The target is Cmr5, a bacterial protein of the type III-B CRISPR RAMP module, with the sequence: MFCPLQPREPVVNAKSPPKQTWEQQRAKHAWDTVSKLTGDKERKEFGTQAKKLPVRILTSGLGPSLAFLRAKKYAPELSKALNDWIKECAWAKRATETSGADADLMQKIIHGDAEFLRLATDECMAYLQWLVRFAEAADLVDTE

The starting design is a 67-residue minibinder with the sequence: YSEDEEEREEEMRIFEAVMGWSKEELEKIAKEIKKAGGGGAARLIKRFERLARMLRRIEEWLRRLAQ

Folding the sequences together gives this model.
């Protein structure tokens, strides 16, 4: 009768036929981020850092990559977008309860376990695919 | 390959959704431009033009997927 509350892959509400898959929700969040960027300098910096970030994550890991962006104050909208999107994931909401309501993604990585890091890394990589596509569509990146 | 076709169909649905979101936002910006008068219109026009270019590129991608 009563199902235990257990984290799962995010799914679309079943009240109506799925109108948005998880991939669509990921894409929607990325589109909102890119389409709302203002400022010529901020847009270029966002595009540059978004294009570089997947390779940085693969070579140095998610935590060091986020720390690099923070230390340089590069593309604050990019770091914010990743943090906000990860908060939408059920497994990240459980980590928030453990780390405190105000913990950002870097804090959750530092205080979380290896499973959290793996899930966050996979999700950020998938989300970045959409961010980069939309950044290219918005002409924010150099296409070389 | 049904796997490749499923991926293509989902990608097309996402681009169609993006086009819908873009068109709705363009309509909102157009209404804001009409209301703004001279002072704020330049920034809104720039936003409109940027989003319209983004939409056009997504339309092109969708056409390529449909081939």
């Amino acid at each position: 009768m009563f199902c235990p509350l257990q984290p799962r892959e995010p799914v679309v509400n079943a009240k109506s036929p799925p109108k948005q898959t998880w991939e669509q929700q990921r894409a929607k969040h990325a589109w909102d981020t890119v389409s709302k960027l203002t400022g010529d300098k901020e847009r270029k910096e966002f595009g540059t850092q978004a294009k570089k970030l997947p390779v940085r994550i693969l070579t140095s890991g998610l935590g060091p990559s986020l720390a690099f962006l923070r230390a340089k104050k590069y593309a604050p909208e990019l770091s914010k977008a990743l943090n906000d999107w990860i908060k939408e994931c059920a497994w990240a909401k459980r980590a928030t309860e453990t780390s405190g309501a105000d913990a950002d993604l870097m804090q959750k990585i530092i205080h979380g376990d290896a499973e959290f890091l793996r899930l966050a890394t996979d999700e950020c990589m998938a989300y970045l695919q959409w961010l980069v596509r939309f950044a290219e569509a918005a002409d924010l990146v150099d296409t070389e | 390959y049904s796997e490749d076709e499923e991926e293509r169909e989902e990608e097309m649905r996402i681009f169609e959704a993006v086009m819908g979101w873009s068109k709705e936002e363009l309509e909102k910006i157009a209404k804001e431009i009409k209301k703004a008068g001279g002072g704020g219109a330049a920034r809104l026009i720039k936003r409109f033009e940027r989003l319209a270019r983004m939409l056009r590129r997504i339309e092109e991608w969708l056409r390529r997927l449909a081939q």

The site is largely helical. The target presents aromatic side chains (W31, W130, F134) and small alanines (A27, A137, A138), along with charged residues such as D40, R133 and D139. The binder meets this surface with two helices, the first contributing residues between E10 and S22 and the second residues between K46 and W61. All structures and binding effects described here are computed, and none has been measured. Each variant is compared with the working design, the best found up to that point, which at first is the starting design.

The binder bearing W21I is predicted to engage the target far less tightly than the working design does. W21, in the binder's first helix, lies against the target's A27, K28 and W31. With isoleucine there, the model cannot place the binder reliably. The likely reason is size and shape: a broad indole can cover an alanine, a lysine stem and another ring at once, which a short, branched side chain cannot.

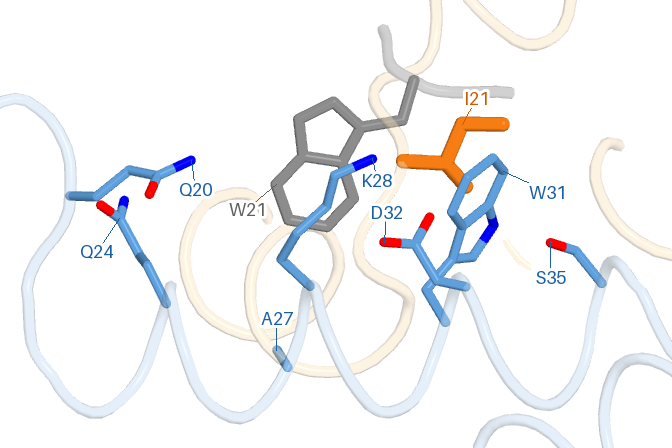
W21I overlaid on the earlier pose near target A27, K28 and W31, with the old side chain gray, the new one orange and target residues blue. Each close-up shows one of several predicted models, with close polar atoms joined by dashes; the text follows the consensus of the predictions, so the two can differ.

E10I greatly weakens predicted binding. E10, also in the first helix, forms a hydrogen bond with T21 in a target loop. Isoleucine has no polar group to offer the threonine, and the variant has no dependable bound position. The lost hydrogen bond may be responsible.

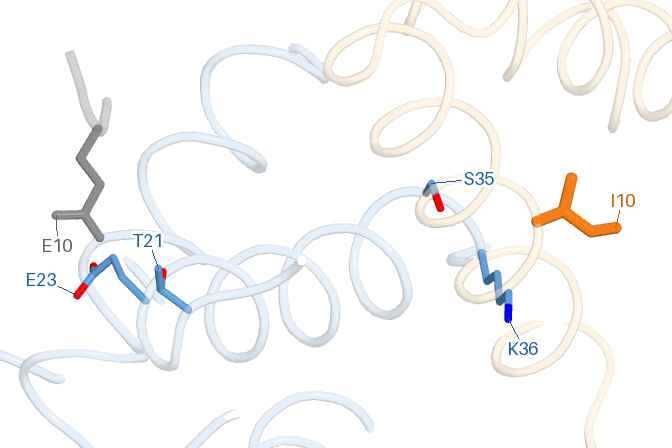
E10I overlaid on the earlier pose, with target T21 and E23.

For E25L, the predicted effect on binding is favorable. The glutamate in the binder's first helix only grazes the target's W31, whereas leucine rests against it. A nonpolar side chain is a natural partner for an indole and costs less to remove from water than a carboxylate, which plausibly explains the gain. In the second helix, the binder's R50 also acquires a hydrogen bond to the backbone of target T38. E25L is carried into the working design.

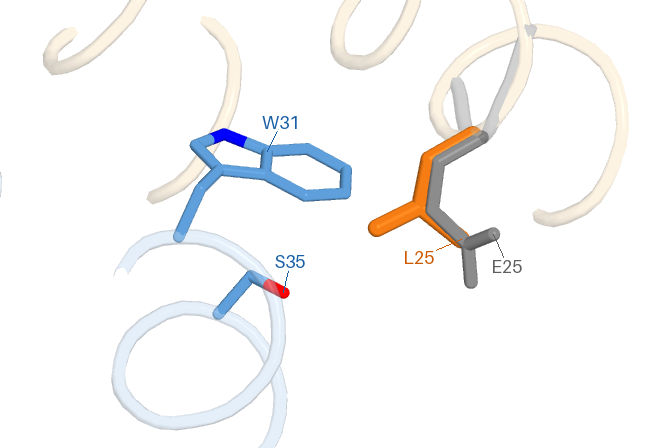
E25L beside target W31 and S35.

The R47Y variant is predicted to be a much worse binder than the working design. R47, in the binder's second helix, makes only glancing contact with the target's S35 and K36, yet tyrosine leaves the complex without a well-defined arrangement. Such faint contacts do not explain so large a loss, although a rigid ring may be harder to accommodate than a flexible arginine.

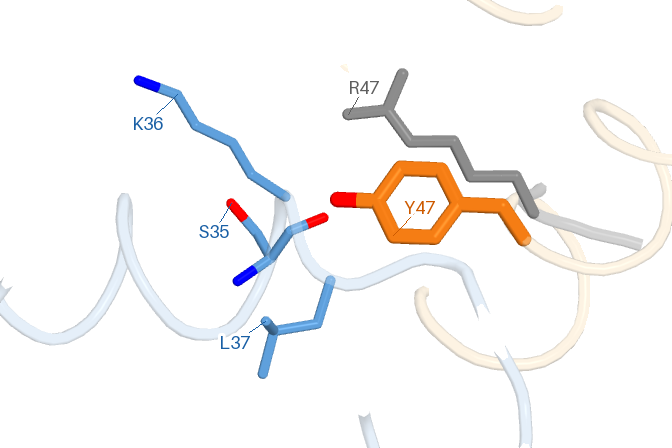
R47Y overlaid on the earlier pose, with target S35, K36 and L37.

The modeled complex suggests that L25V loosens binding. Valine still touches the target's W31, as leucine does, but one helical turn away the binder's W21 loses contact with target A27. Valine is shorter and branches at the β-carbon, next to the backbone, so it may reach the ring only at some cost to the fit of its neighbors. The working design keeps L25.

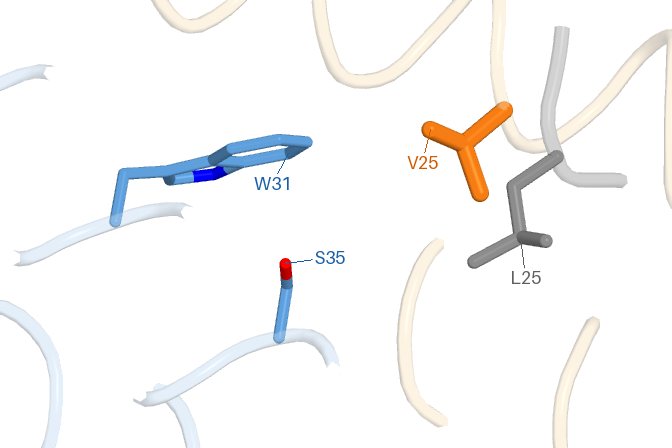
L25V beside target W31 and S35.

With M54L, the binder is expected to hold the target far less tightly. M54, in the second helix, nestles against the target's F134, A137 and A138, and the leucine variant cannot be placed with any certainty. Both side chains are hydrophobic and similar in volume, so shape is the probable difference. An unbranched methionine can bend into a space that the forked end of leucine may not fit.

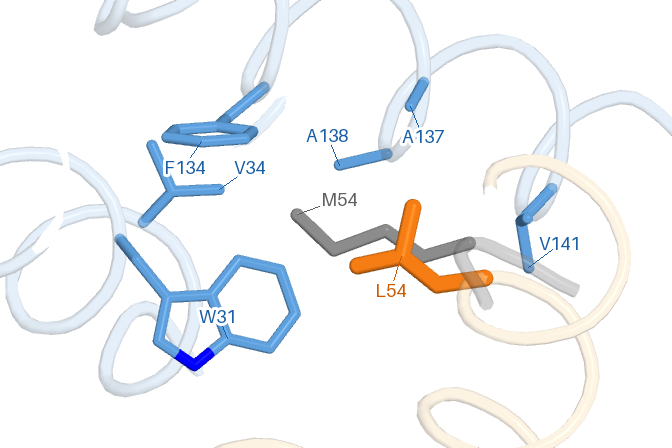
M54L among target W31, V34, F134, A137 and A138.

E10L sharply weakens binding in the model. The glutamate's hydrogen bond to target T21 is again removed, and again no reliable complex emerges. Leucine suits a helix better than isoleucine does, so their shared result points to the missing carboxylate more than to any strain on the binder's backbone.

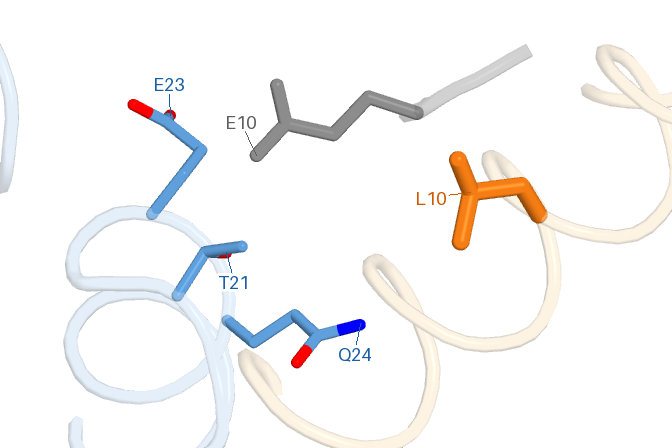
E10L overlaid on the earlier pose, with target T21, E23 and Q24.

The computed verdict on E10K is unfavorable. Lysine makes no lasting contact with the target in place of the hydrogen bond to T21. The binder's R50 also lets go of the target's T38 backbone, and its I58 loses contact with target F134. The loss is milder than with the hydrophobic replacements, but a polar side chain alone is apparently not enough. Isoleucine, leucine and lysine all lack glutamate's ability to accept a hydrogen bond.

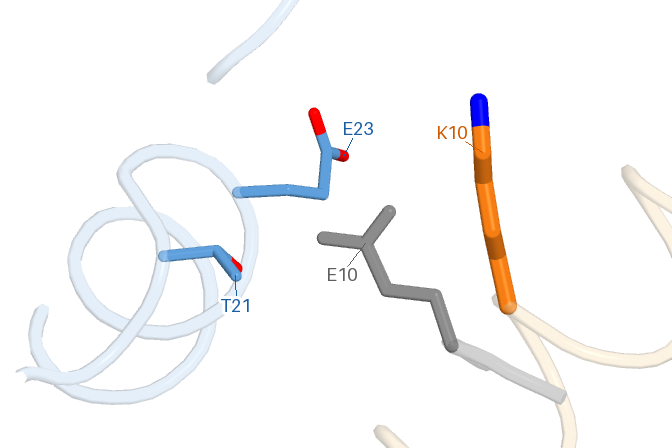
E10K near target T21 and E23.

The L25I variant is modeled as a far worse binder than the working design. Leucine's contact with target W31 gives way to a complex too uncertain to interpret. Since the two residues are isomers, hydrophobicity can hardly be the cause. Isoleucine shares valine's β-branching, which suggests that this position disfavors bulk close to the helix backbone, though it is unclear why isoleucine fares worse than valine.

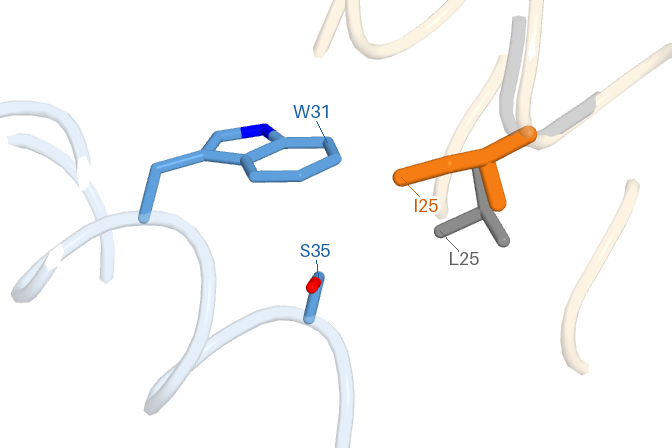
L25I overlaid on the earlier pose, with target W31 and S35.

Modeling suggests that I14K loosens binding greatly. I14, in the binder's first helix, sits against the target's E23, Q24 and W130. A lysine might seem able to pair with E23, but the model finds no convincing way to seat this variant. The isoleucine probably serves as a nonpolar plug between the tryptophan and the stems of the polar residues, where a charge would be costly to bury.

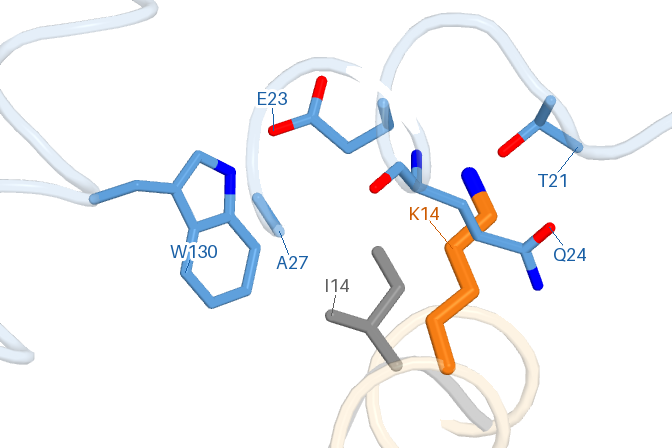
I14K overlaid on the earlier pose, with target E23, Q24, A27 and W130.

The binder carrying E11I is predicted to grip the target much less tightly. E11, in the first helix, forms a salt bridge with the target's R133. Isoleucine cannot make that pairing, and the binder's position becomes uncertain. The target's W130 is nearby, but any nonpolar contact it offers seems a poor substitute for the charge pair.

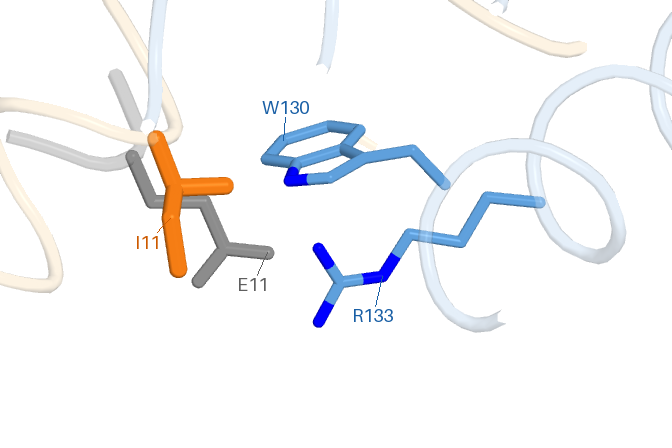
E11I near target W130 and R133.

S22A has essentially no effect on predicted binding. The serine, in the binder's first helix, forms a hydrogen bond with target W31, and alanine replaces this with a nonpolar contact to the same residue. Elsewhere, the binder's R47 gains a hydrogen bond to the backbone of target S35, while its L25 loses contact with W31. These gains and losses may simply cancel. The working design retains S22.

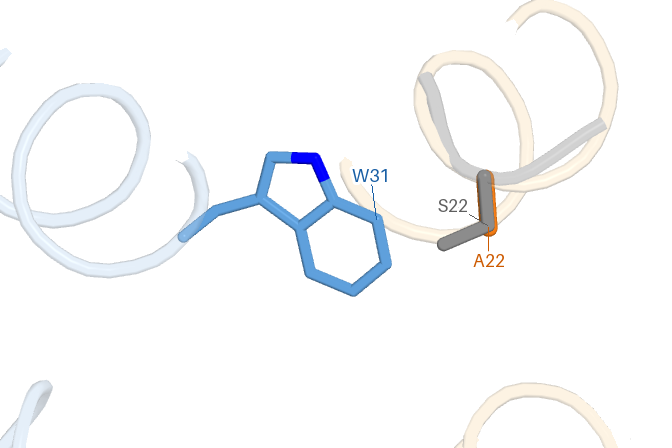
S22A beside target W31.

W21I, now made in the design that contains L25, receives a strongly unfavorable prediction. The tryptophan's contacts with the target's A27, K28 and W31 once more give way to an unresolved complex. The added leucine next to W31 evidently cannot make up for the missing indole.

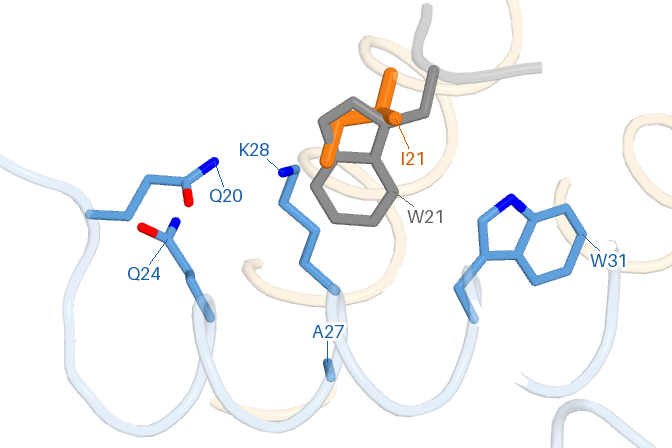
W21I with target Q24, A27, K28 and W31.

The S22M variant is expected to be a worse binder than the working design. Like alanine, methionine trades the hydrogen bond to target W31 for a nonpolar contact. Because alanine is tolerated, the lost bond is unlikely to be the whole explanation. More probably, the longer side chain crowds a ring already flanked by the binder's W21 and L25.

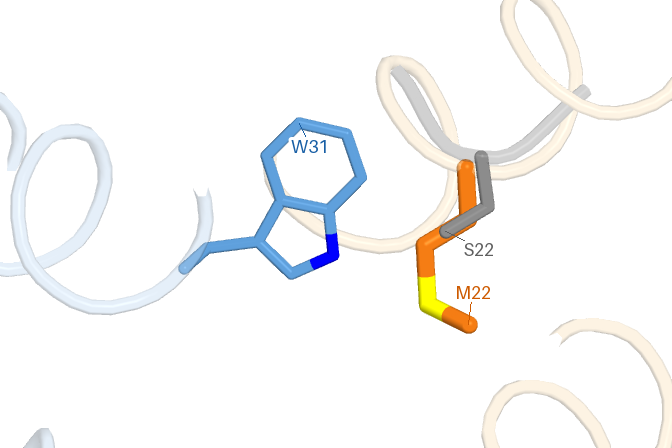
S22M beside target W31.

The modeled complex indicates that F15Y tightens binding. In the binder's first helix, phenylalanine and tyrosine both lie against the target's W130, so the contacts do not explain the improvement. Tyrosine preserves the aromatic ring and adds a hydroxyl, which may suit a spot close to the charged R133 of the target. F15Y joins E25L in the working design.

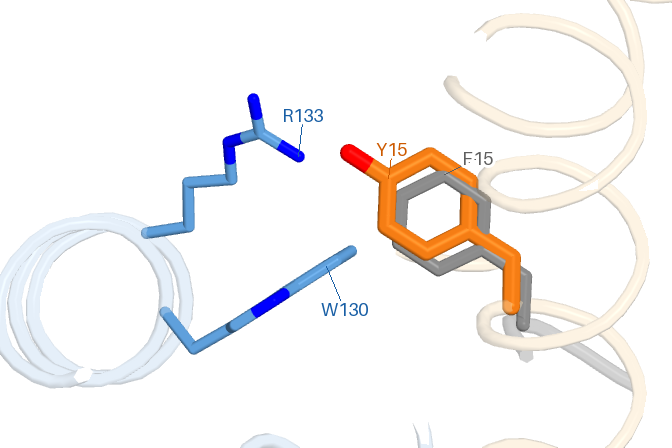
F15Y near target W130 and R133.

The binder bearing A17L is predicted to engage the target more tightly than the working design does. The alanine, in the first helix, has no steady partner, while leucine reaches the target's Q24. The binder's E10 gives up a contact with target E23, and its Y15 leaves target W130 and is now found against R133. The new contact along the glutamine side chain presumably outweighs these losses. A17L is kept.

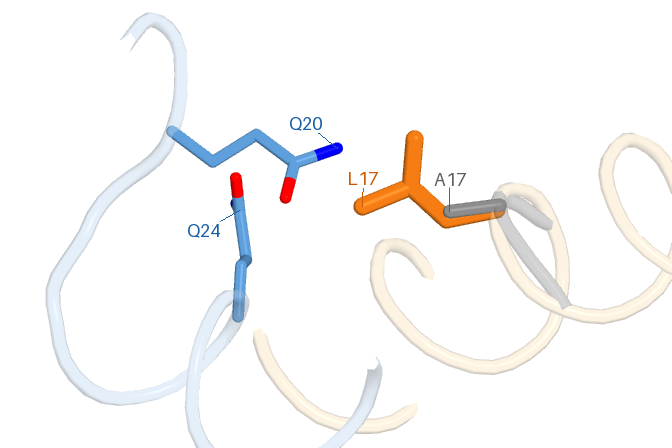
A17L near target Q20 and Q24.

The best design overall combines F15Y, A17L and E25L, all in the first helix. It is predicted to bind far better than the starting design, and its interface is modeled with confidence. Its sequence is: YSEDEEEREEEMRIYELVMGWSKELLEKIAKEIKKAGGGGAARLIKRFERLARMLRRIEEWLRRLAQ

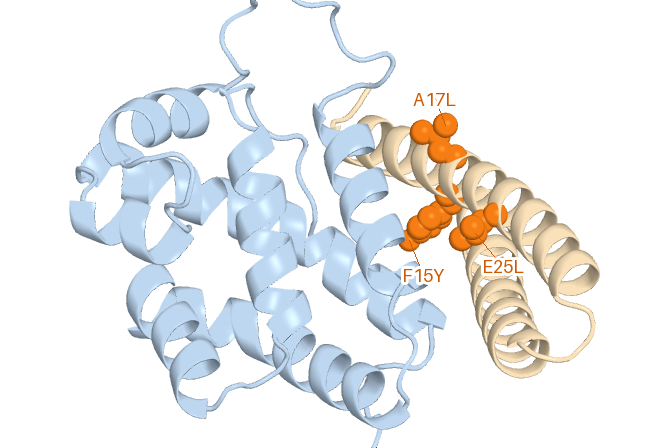
The final complex, with the target pale blue, the binder pale orange and the side chains that differ from the start as orange spheres.

For this target, the predictions favor a nonpolar core with closely matched shapes. The binder needs a large aromatic side chain at position 21 against the target's A27, K28 and W31, a hydrophobic one at 14 beside W130, and a flexible methionine at 54 among W31, V34, F134, A137 and A138. Leucine is favored at 25 against W31 and at 17 against Q24, tyrosine at 15, and a small serine or alanine at 22.

Around that core, the predictions favor glutamates at binder positions 10 and 11, paired with the target's T21 and R133, and arginine over tyrosine at 47. The binder's V18, I58 and W61 add nonpolar contacts, its K46 and R50 pair with target D40, and its R57 pairs with target D139, although none of these positions is varied here. The changes to avoid, according to the models, are replacing either anchoring glutamate with a hydrophobic residue, putting a positive charge at 10 or 14, shrinking W21, enlarging S22, branching the side chain at 54, and using a β-branched residue at 25.